Redesigning a nanobody against a colicin-like immunity protein

The target is a self-protective colicin-like immunity protein from Burkholderiaceae, possibly a single domain of it: MKDSEIDYVLVKEKLLSVLDRYKDVLDGETLDSVEHFIAHDEYEMAYEGLFIELMKIHFNPSDIDMNVYLKIGEILNLDKESIFDSEFWVHLTEYVKGVYNV

The binder is a nanobody, which starts as: QVQLVESGGGLVQAGGSLRLSCAASGFTSSILAMHWYRQAPGKEREWVAAIAGTGAFTHYADSVKGRFTISRDNAKNTVYLQMNSLKPEDTAVYYCNVATKPGPGNKQRYWGQGTQVTVSA

Folding the sequences together gives this model.
Amino acid sequence: MKDSEIDYVLVKEKLLSVLDRYKDVLDGETLDSVEHFIAHDEYEMAYEGLFIELMKIHFNPSDIDMNVYLKIGEILNLDKESIFDSEFWVHLTEYVKGVYNV
Amino acid sequence: QVQLVESGGGLVQAGGSLRLSCAASGFTSSILAMHWYRQAPGKEREWVAAIAGTGAFTHYADSVKGRFTISRDNAKNTVYLQMNSLKPEDTAVYYCNVATKPGPGNKQRYWGQGTQVTVSA
């Protein structure tokens, strides 16, 4: 559901939660850039960048509630328009399914 | 007025190297990402590489991974594409693309005029 009242407080809270959970395994440039995007209300950039890097380090999607994060990505319209990876949503959804199914 | 100016293209032998530059000016909104695309004659334009406006995140098409490096000079608003181990298949016009977000739900993309890269066998 797309509405005009996206709860950016919730989006920020959930992105910071994942960032904190993986802070010891993500590199410093990634942490700094995601924090920069969140601080400047660029939540789409923060989300896409964070999950691209999490997939590179082979995070286990069962460690966090991916149903919530996939919903947030849809709220941010990243299922239709991405910024870095033109196939971001396909890659993320395949990653979640492939790890779960393997 | 937004301007993207590519430079650094040319003729090079297979196995050689080139460094492309894209100077960005006239942007009134934050730059989210900068990209390189390429288009060979008679083919569709294809994405090559991306870098975040912060300079941190980079992402590459499989066909160039390990050979090309995208980078950004934050002070100059300039993005670079270092192209090593060039192949005849890399022959194309290379385009710089900038993504911005002037407002919520409003993303815009800007294109440069392109620079020709020709790789001879």
């Amino acid at each position: 559901m797309k509405d005009s009242e996206i709860d950016y407080v919730l989006v920020k809270e959930k992105l910071l939660s994942v960032l904190d959970r993986y802070k010891d395994v993500l590199d410093g440039e990634t942490l700094d850039s995601v924090e920069h995007f969140i601080a400047h209300d660029e939540y789409e950039m923060a989300y896409e960048g964070l999950f691209i890097e999490l997939m590179k380090i082979h995070f286990n999607p069962s460690d966090i509630d991916m149903n919530v994060y996939l919903k947030i990505g849809e709220i941010l319209n990243l299922d239709k328009e991405s910024i870095f990876d033109s196939e971001f949503w396909v890659h993320l959804t395949e990653y979640v399914k492939g790890v779960y199914n393997v | 007025q937004v301007q993207l100016v590519e430079s650094g293209g040319g003729l090079v032998q297979a196995g050689g190297s080139l460094r492309l530059s894209c100077a960005a000016s006239g942007f009134t909104s934050s730059i989210l990402a900068m990209h390189w695309y390429r288009q060979a004659p008679g083919k569709e334009r294809e994405w090559v590489a991306a870098i975040a406006g912060t300079g941190a995140f980079t992402h590459y098409a499989d066909s160039v991974k390990g050979r090309f490096t995208i980078s950004r000079d934050n002070a100059k608003n300039t993005v670079y594409l270092q192209m090593n181990s060039l192949k005849p298949e890399d022959t194309a016009v290379y385009y710089c693309n900038v993504a911005t977000k002037p407002g919520p739900g409003n993303k815009q993309r800007y294109w440069g005029q392109g620079t020709q890269v020709t790789v001879s066998a």

Residues are numbered sequentially along each chain, without an antibody numbering scheme. The site on the target combines helical residues, including Ser33, His36, Phe37, Glu44, Met45 and Gly49 to Lys56, with Glu42 and the loop from Glu81 to Ser86. It offers a hydrophobic patch around Phe37 and Phe84, along with several acidic side chains. Every structure and outcome here is computed, and none has been confirmed by experiment.

In the starting design, the binder's CDR2 residues Ala50 and Ala52 both rest on the target's Phe84, and Ala52 also meets its Phe37. What happens if both grow, with A50M and A52W? The pair is computed to be unfavorable, and the starting design stays. No reliable bound arrangement emerges. There may be too little room against these rings, though either replacement could be responsible.

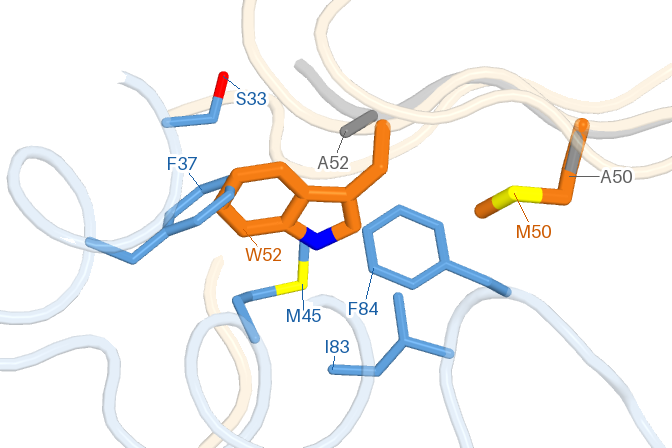
A50M and A52W laid onto the earlier pose near target Phe37, Ile83 and Phe84, with old side chains gray, new ones orange and target residues blue. Throughout, dashed lines are the polar contacts of just the one model drawn; the text goes by what most predictions agree on, which may be fewer bonds.

The binder's Ala33, in CDR1, only grazes the target's Ile83 and Phe84. Does A33V make a difference? Predicted binding is about the same, and alanine stays. Valine does settle against Phe84, so a little more bulk seems to fit without adding much.

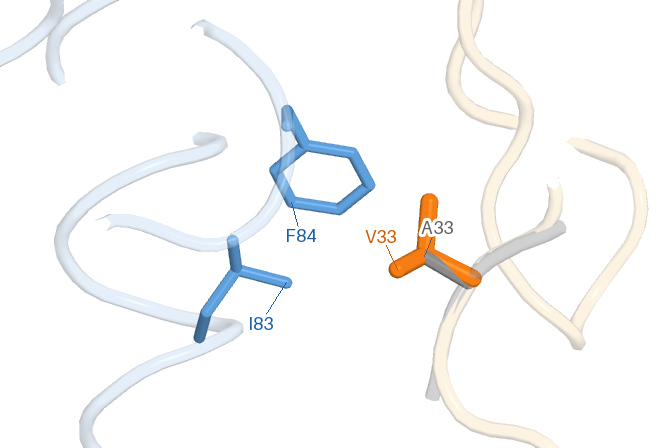
A33V beside target Ile83 and Phe84.

In CDR2, the binder's Thr54 hydrogen-bonds to the target's Ser33 and lies against its His36 and Phe37. How does T54E fare? This mutant is predicted to bind more tightly and becomes the best design so far. Glu54 rests on His36 and hydrogen-bonds to it, a plausible pairing of carboxylate and imidazole. Other contacts shift too, and may share the credit: the binder's Trp47 reaches target Ser86, its Phe57 trades Ser33 for Ile52, and its Lys101 gains a salt bridge to Glu42.

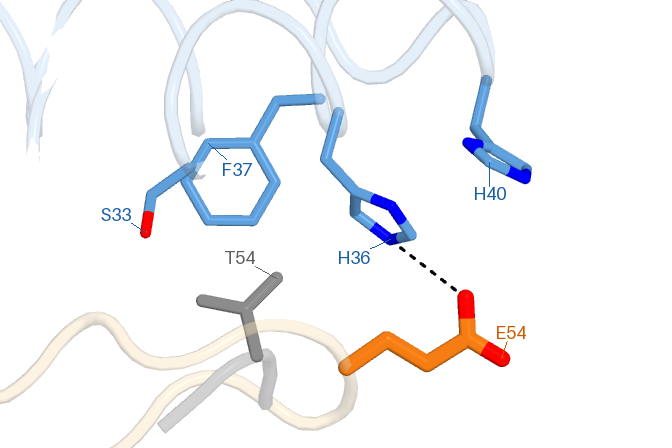
T54E with target Ser33, His36, Phe37 and His40.

Pro104, in the binder's CDR3, has no lasting contact with the target. What does a positive charge do here, with P104K? The computed effect is negligible, and proline is retained. Lysine finds no partner either, presumably lying too far from the target's acids.

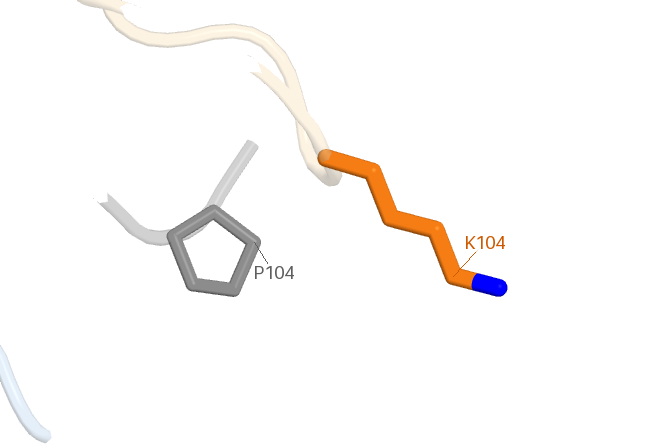
P104K, with the old binder laid onto the new pose and no target residue near enough to draw.

The binder's Ala56 in CDR2 touches the target's Glu29, while its Arg109 in CDR3 forms a salt bridge with Glu81 and a hydrogen bond to the Ser82 backbone. What follows from A56L with R109H? Predicted binding is far weaker, and neither is kept. The complex has no dependable pose. Leucine may crowd a polar edge, or histidine may suit the loop poorly, but this mutant cannot separate the two.

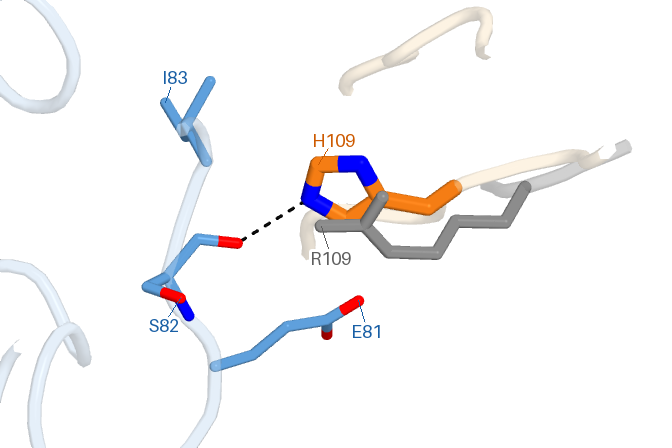
R109H near target Glu81, Ser82 and Ile83.

Gly53 in the binder's CDR2 makes no regular contact, whereas its Lys101 in CDR3 pairs with the target's Glu42 and Glu44. How do G53I and K101V fare together? They are computed to be strongly unfavorable and are dropped. The placement of the binder becomes uncertain. Valine cannot form salt bridges, and isoleucine may strain a turn that glycine permits, so either is a possible cause.

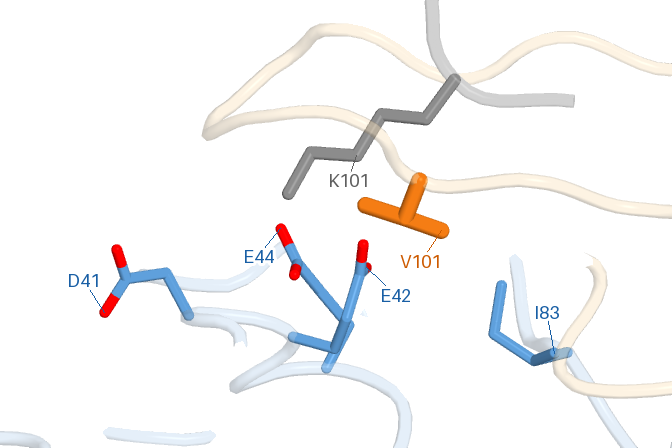
K101V near target Asp41, Glu42, Glu44 and Ile83.

The binder's Gly55, also in CDR2, has no consistent partner on the target. What if it gains a side chain, with G55T? The mutant is predicted to bind much more tightly and is now the best design so far. Thr55 hydrogen-bonds to the target's Ser33 and nestles against Ser33, His36 and Phe37, the residues that binder Thr54 originally touched. Its hydroxyl and methyl probably suit this partly polar, partly aromatic spot.

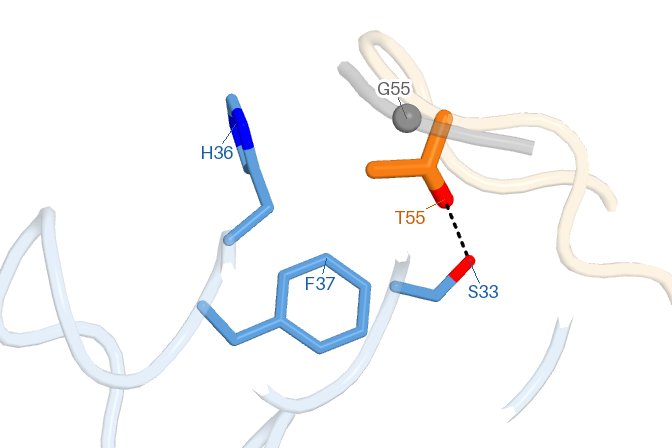
G55T against target Ser33, His36 and Phe37.

Consider the binder's Arg109 again, bonded to the target's Glu81 and the backbone of Ser82. What does R109N do alone? Predicted binding hardly changes, and arginine stays. Asparagine only brushes Glu81, so those bonds appear dispensable, perhaps because water competes for them. This casts suspicion on A56L in the earlier pair, although histidine was never tried alone.

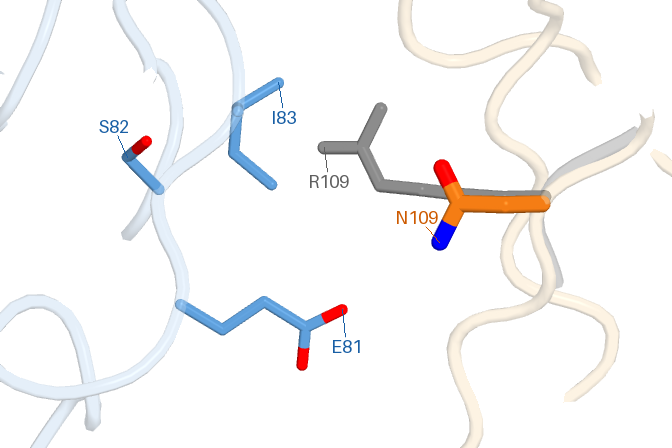
R109N beside target Glu81, Ser82 and Ile83.

The binder's Thr55 bonds to the target's Ser33 and touches His36 and Phe37. How does a longer polar residue compare, in T55Q? It is computed to be unfavorable, so threonine remains. Glutamine touches the same residues but hydrogen-bonds to His36 instead of Ser33, and the binder's Glu54 loses its own bond to His36. The neighbors seem to work best with separate partners.

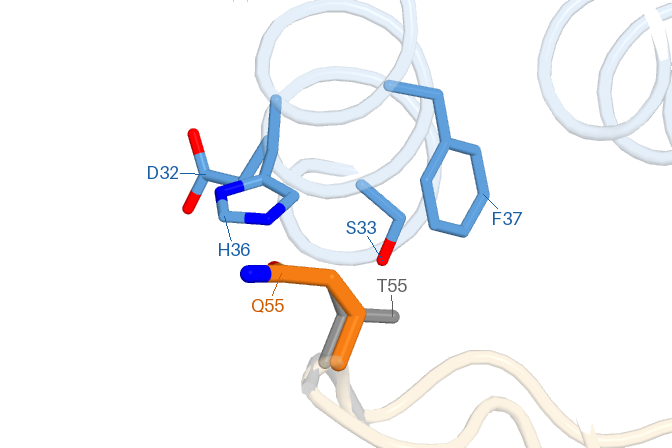
T55Q with target Asp32, Ser33, His36 and Phe37.

In CDR1, the binder's Leu32 leans on the target's Met45, and its Ala33 now touches Phe84. What comes of L32I with A33Q? Binding is predicted to be much weaker, and both are discarded. The binder adopts a different pose, with Ile32 off the target and Gln33 against Met45. Branching at 32 or a long polar group at 33 could each disturb the fit.

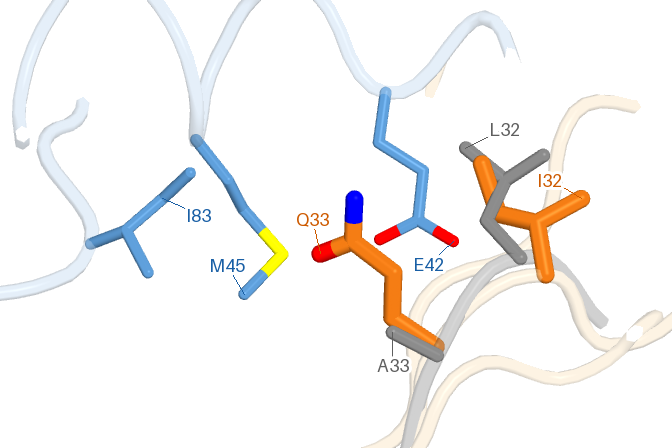
L32I and A33Q near target Glu42, Met45 and Ile83, with the old binder laid onto the new pose.

Neither Ser30 in the binder's CDR1 nor Ala99 in its CDR3 holds a contact with the target. What do S30R and A99I bring? Together they are computed to be favorable, giving a new best design so far. Arg30 lies along the target's Glu42 and forms a salt bridge with it, Ile99 meets Ile83, and the binder's Glu54 gains packing against His36. Both the charge pairing and the hydrophobic contact make chemical sense, but their shares are unknown.

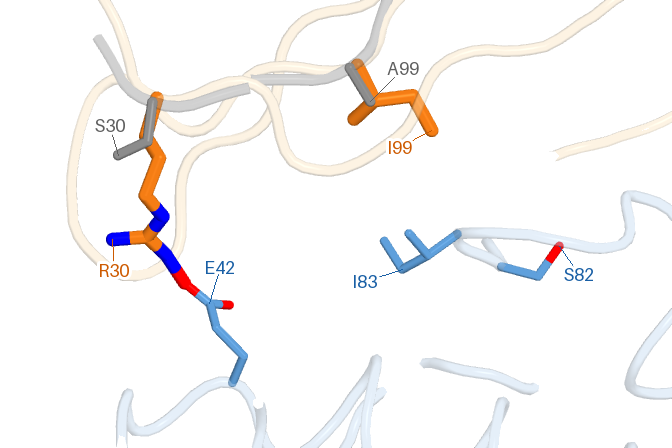
S30R and A99I with target Glu42, Ser82 and Ile83.

The binder's Phe57, in CDR2, lies across the target's Gly49, Ile52, Glu53 and Phe84. What is the effect of another hydrophobic residue, F57I? The mutant is predicted to bind far more weakly, and phenylalanine stays. Isoleucine touches Ser33 and Phe37 instead, while the binder's His59 shifts to Phe84 and loses Lys56 and Asp85. A flat ring probably covers the space over the target's glycine in a way a shorter, branched chain cannot.

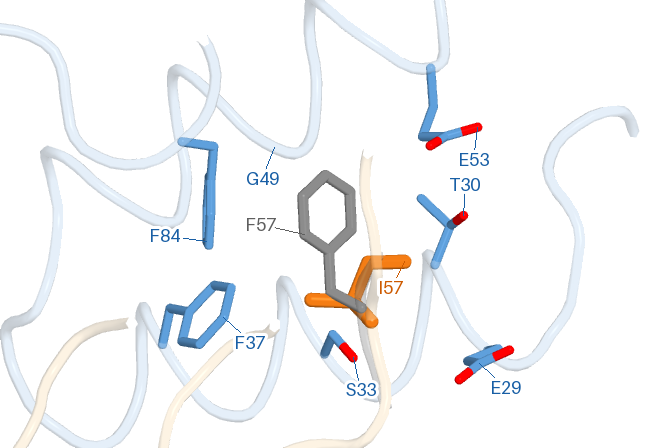
F57I among target residues including Ser33, Phe37, Gly49, Glu53 and Phe84.

The binder's Leu32 sits against target Met45, and its Glu54 bonds to His36. Where do L32F and E54L lead? The combination is computed to be highly unfavorable and is set aside. Phe32 touches Glu42 and Met45, Leu54 still touches His36 without the hydrogen bond, and the binder's Lys101 regains a salt bridge to Glu44. Losing the His36 bond is a plausible cause, given the result of T54E, but the larger ring at 32 may also matter.

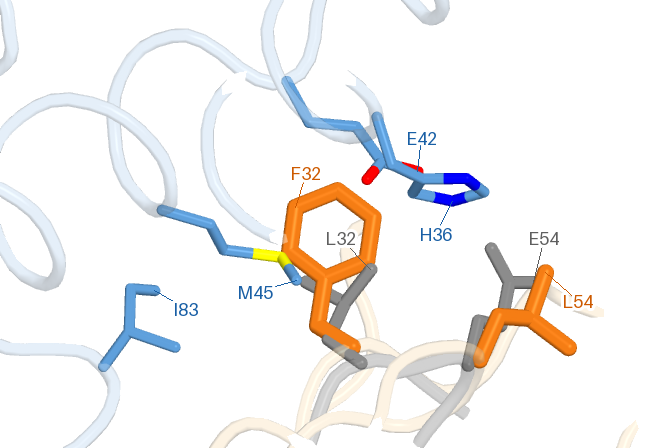
L32F and E54L with target His36, Glu42, Met45 and Ile83.

Next to the binder's Phe57, which covers target Gly49, Ile52, Glu53 and Phe84, its Thr58 just skims Glu53 and Lys56. What about F57T with T58V? Much weaker binding is predicted, and neither carries forward. Thr57 reaches only Ser33, and Val58 reaches nothing. The binder's His59 moves onto Phe84, its Glu54 and Thr55 lose their hydrogen bonds, and its Arg30 packs less well. As with F57I, the missing ring is the likely cause, though T58V is not tested separately.

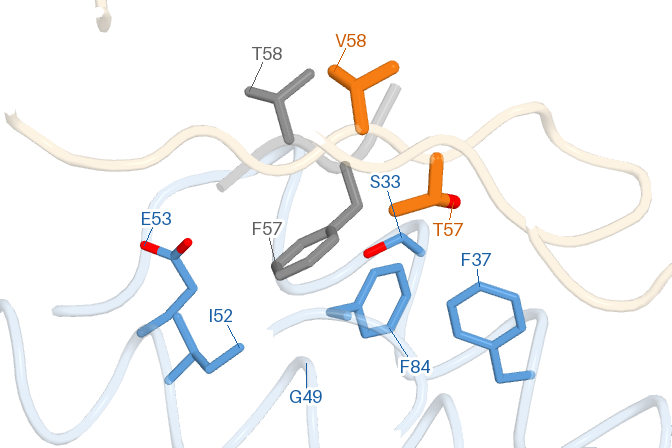
F57T and T58V near target Ser33, Phe37, Gly49, Ile52, Glu53 and Phe84.

His59, in the binder's CDR2, touches the target's Ile52 and Asp85 and hydrogen-bonds to Lys56. How does a larger ring do, with H59W? It is computed to be very unfavorable, so histidine is kept. Tryptophan lies against Gly49, Ile52 and Phe84, giving up Lys56 and Asp85, while the binder's Phe57 leaves Ile52 for Ser33. The new ring appears to intrude on the surface Phe57 was using, besides sacrificing a hydrogen bond.

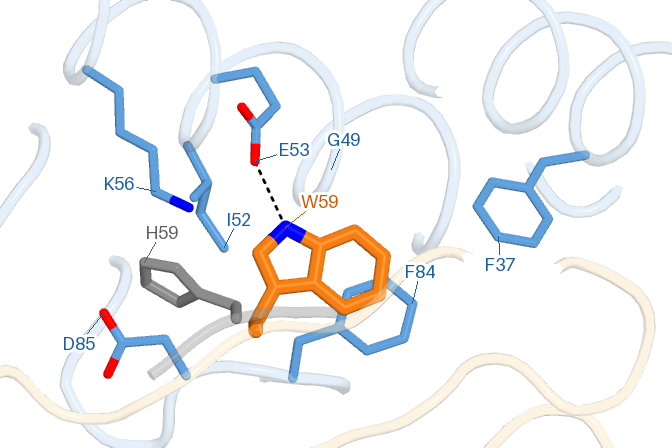
H59W among target residues including Gly49, Ile52, Lys56, Phe84 and Asp85.

The binder's Arg30 pairs with the target's Glu42, and its Gly105 in CDR3 faintly touches Asp3. Do R30K and G105R change anything? Predicted binding stays roughly level, and the best design so far stands. Lys30 preserves the packing and salt bridge at Glu42, while Arg105 finds no lasting partner. Either positive side chain seems able to serve at 30.

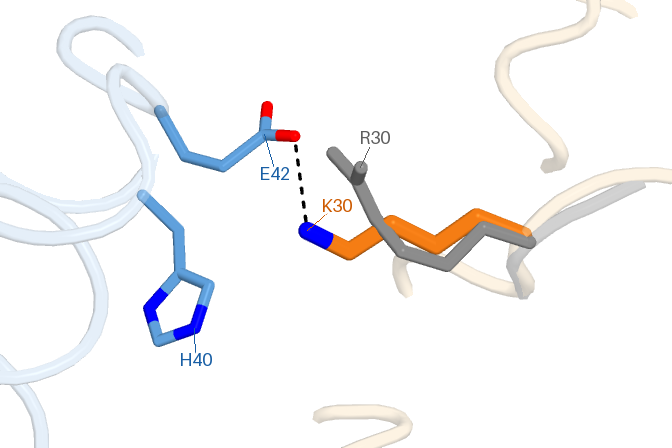
R30K beside target His40 and Glu42.

The binder's Ala56 now only grazes target Ser33, and its Lys101 lies against Glu42 in a salt bridge. What happens with A56N and K101R? This mutant is predicted to bind more tightly and takes over as the best design so far. Arg101 bridges to both Glu42 and Glu44, while Asn56 lightly touches Glu29 and Ser33. Arginine's broad charged group, able to engage neighboring acids, is the likelier source of the gain, although the replacements are not isolated.

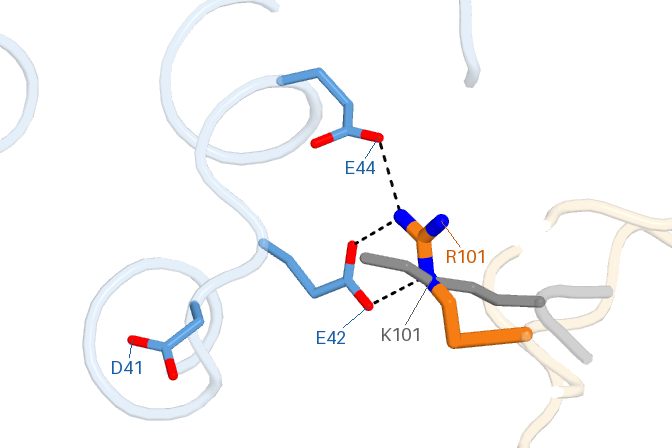
K101R with target Asp41, Glu42 and Glu44.

With the binder's Arg101 paired to target Glu42 and Glu44, how does R101Y compare? The replacement is computed to be unfavorable, and arginine remains. Tyrosine makes only glancing contact with Asp41 and Glu44. The lost salt bridges suggest that this acidic corner needs positive charge more than bulk, which also fits the mutant containing K101V.

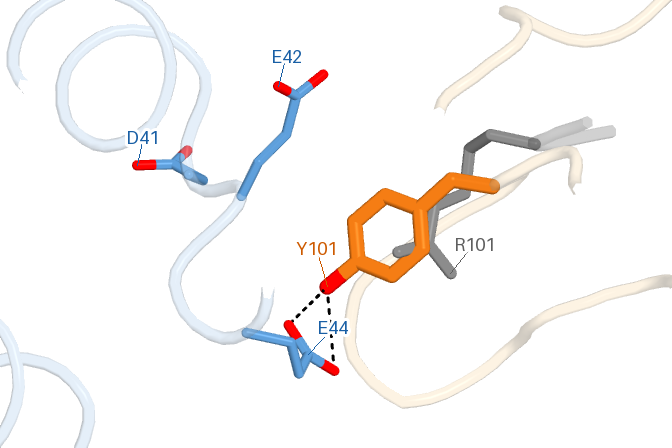
R101Y near target Asp41, Glu42 and Glu44.

The binder's Ala50 still rests on the target's Phe84. What does A50P do? Predicted binding is essentially unchanged, and alanine stays. Proline keeps the contact, but the binder's Ala33 and framework Trp47 lose theirs with Phe84, including Trp47's hydrogen bond to its backbone. The contacts do not explain why these losses cost so little.

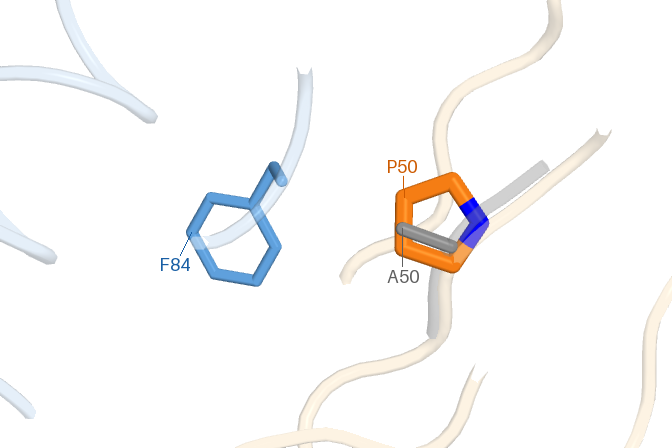
A50P against target Phe84.

The best design overall carries S30R, T54E, G55T, A56N, A99I and K101R. It has a confidently modelled interface and is predicted to bind far more tightly than the starting design.

Its sequence is: QVQLVESGGGLVQAGGSLRLSCAASGFTSRILAMHWYRQAPGKEREWVAAIAGETNFTHYADSVKGRFTISRDNAKNTVYLQMNSLKPEDTAVYYCNVITRPGPGNKQRYWGQGTQVTVSA

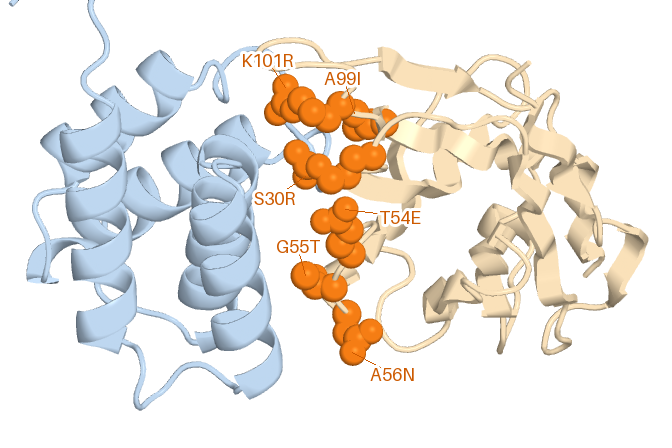
The final complex, with the target pale blue, the binder pale orange and side chains that differ from the start as orange spheres.

What, then, does this target want from a binder? The predictions favor a close fit around its Phe37 and Phe84, with small residues at binder positions 33, 50 and 52, phenylalanine at 57 over target Gly49 and Ile52, and histidine at 59 bonding to Lys56. Along the target's helix they favor binder Glu54 for His36 and the compact Thr55 for Ser33. At the acidic Glu42 and Glu44 they favor positive charge, with arginine at binder position 101 and arginine or lysine at 30. The binder's Leu32 and Ile99 supply hydrophobic contact with target Met45 and Ile83. Its His35, Trp47 and Lys107 also hold the target's loop but were never varied, while the bonds made by Arg109 appear optional.

The predictions argue against removing the ring at binder position 57, putting tryptophan at 59, lengthening 55 to glutamine or losing the charge at 101. Enlarging 50 and 52 together also looks costly, as do both mutants that alter Leu32, though each includes another replacement. Positive charge at 104 or 105, where it finds no acidic partner, brings no apparent predicted benefit.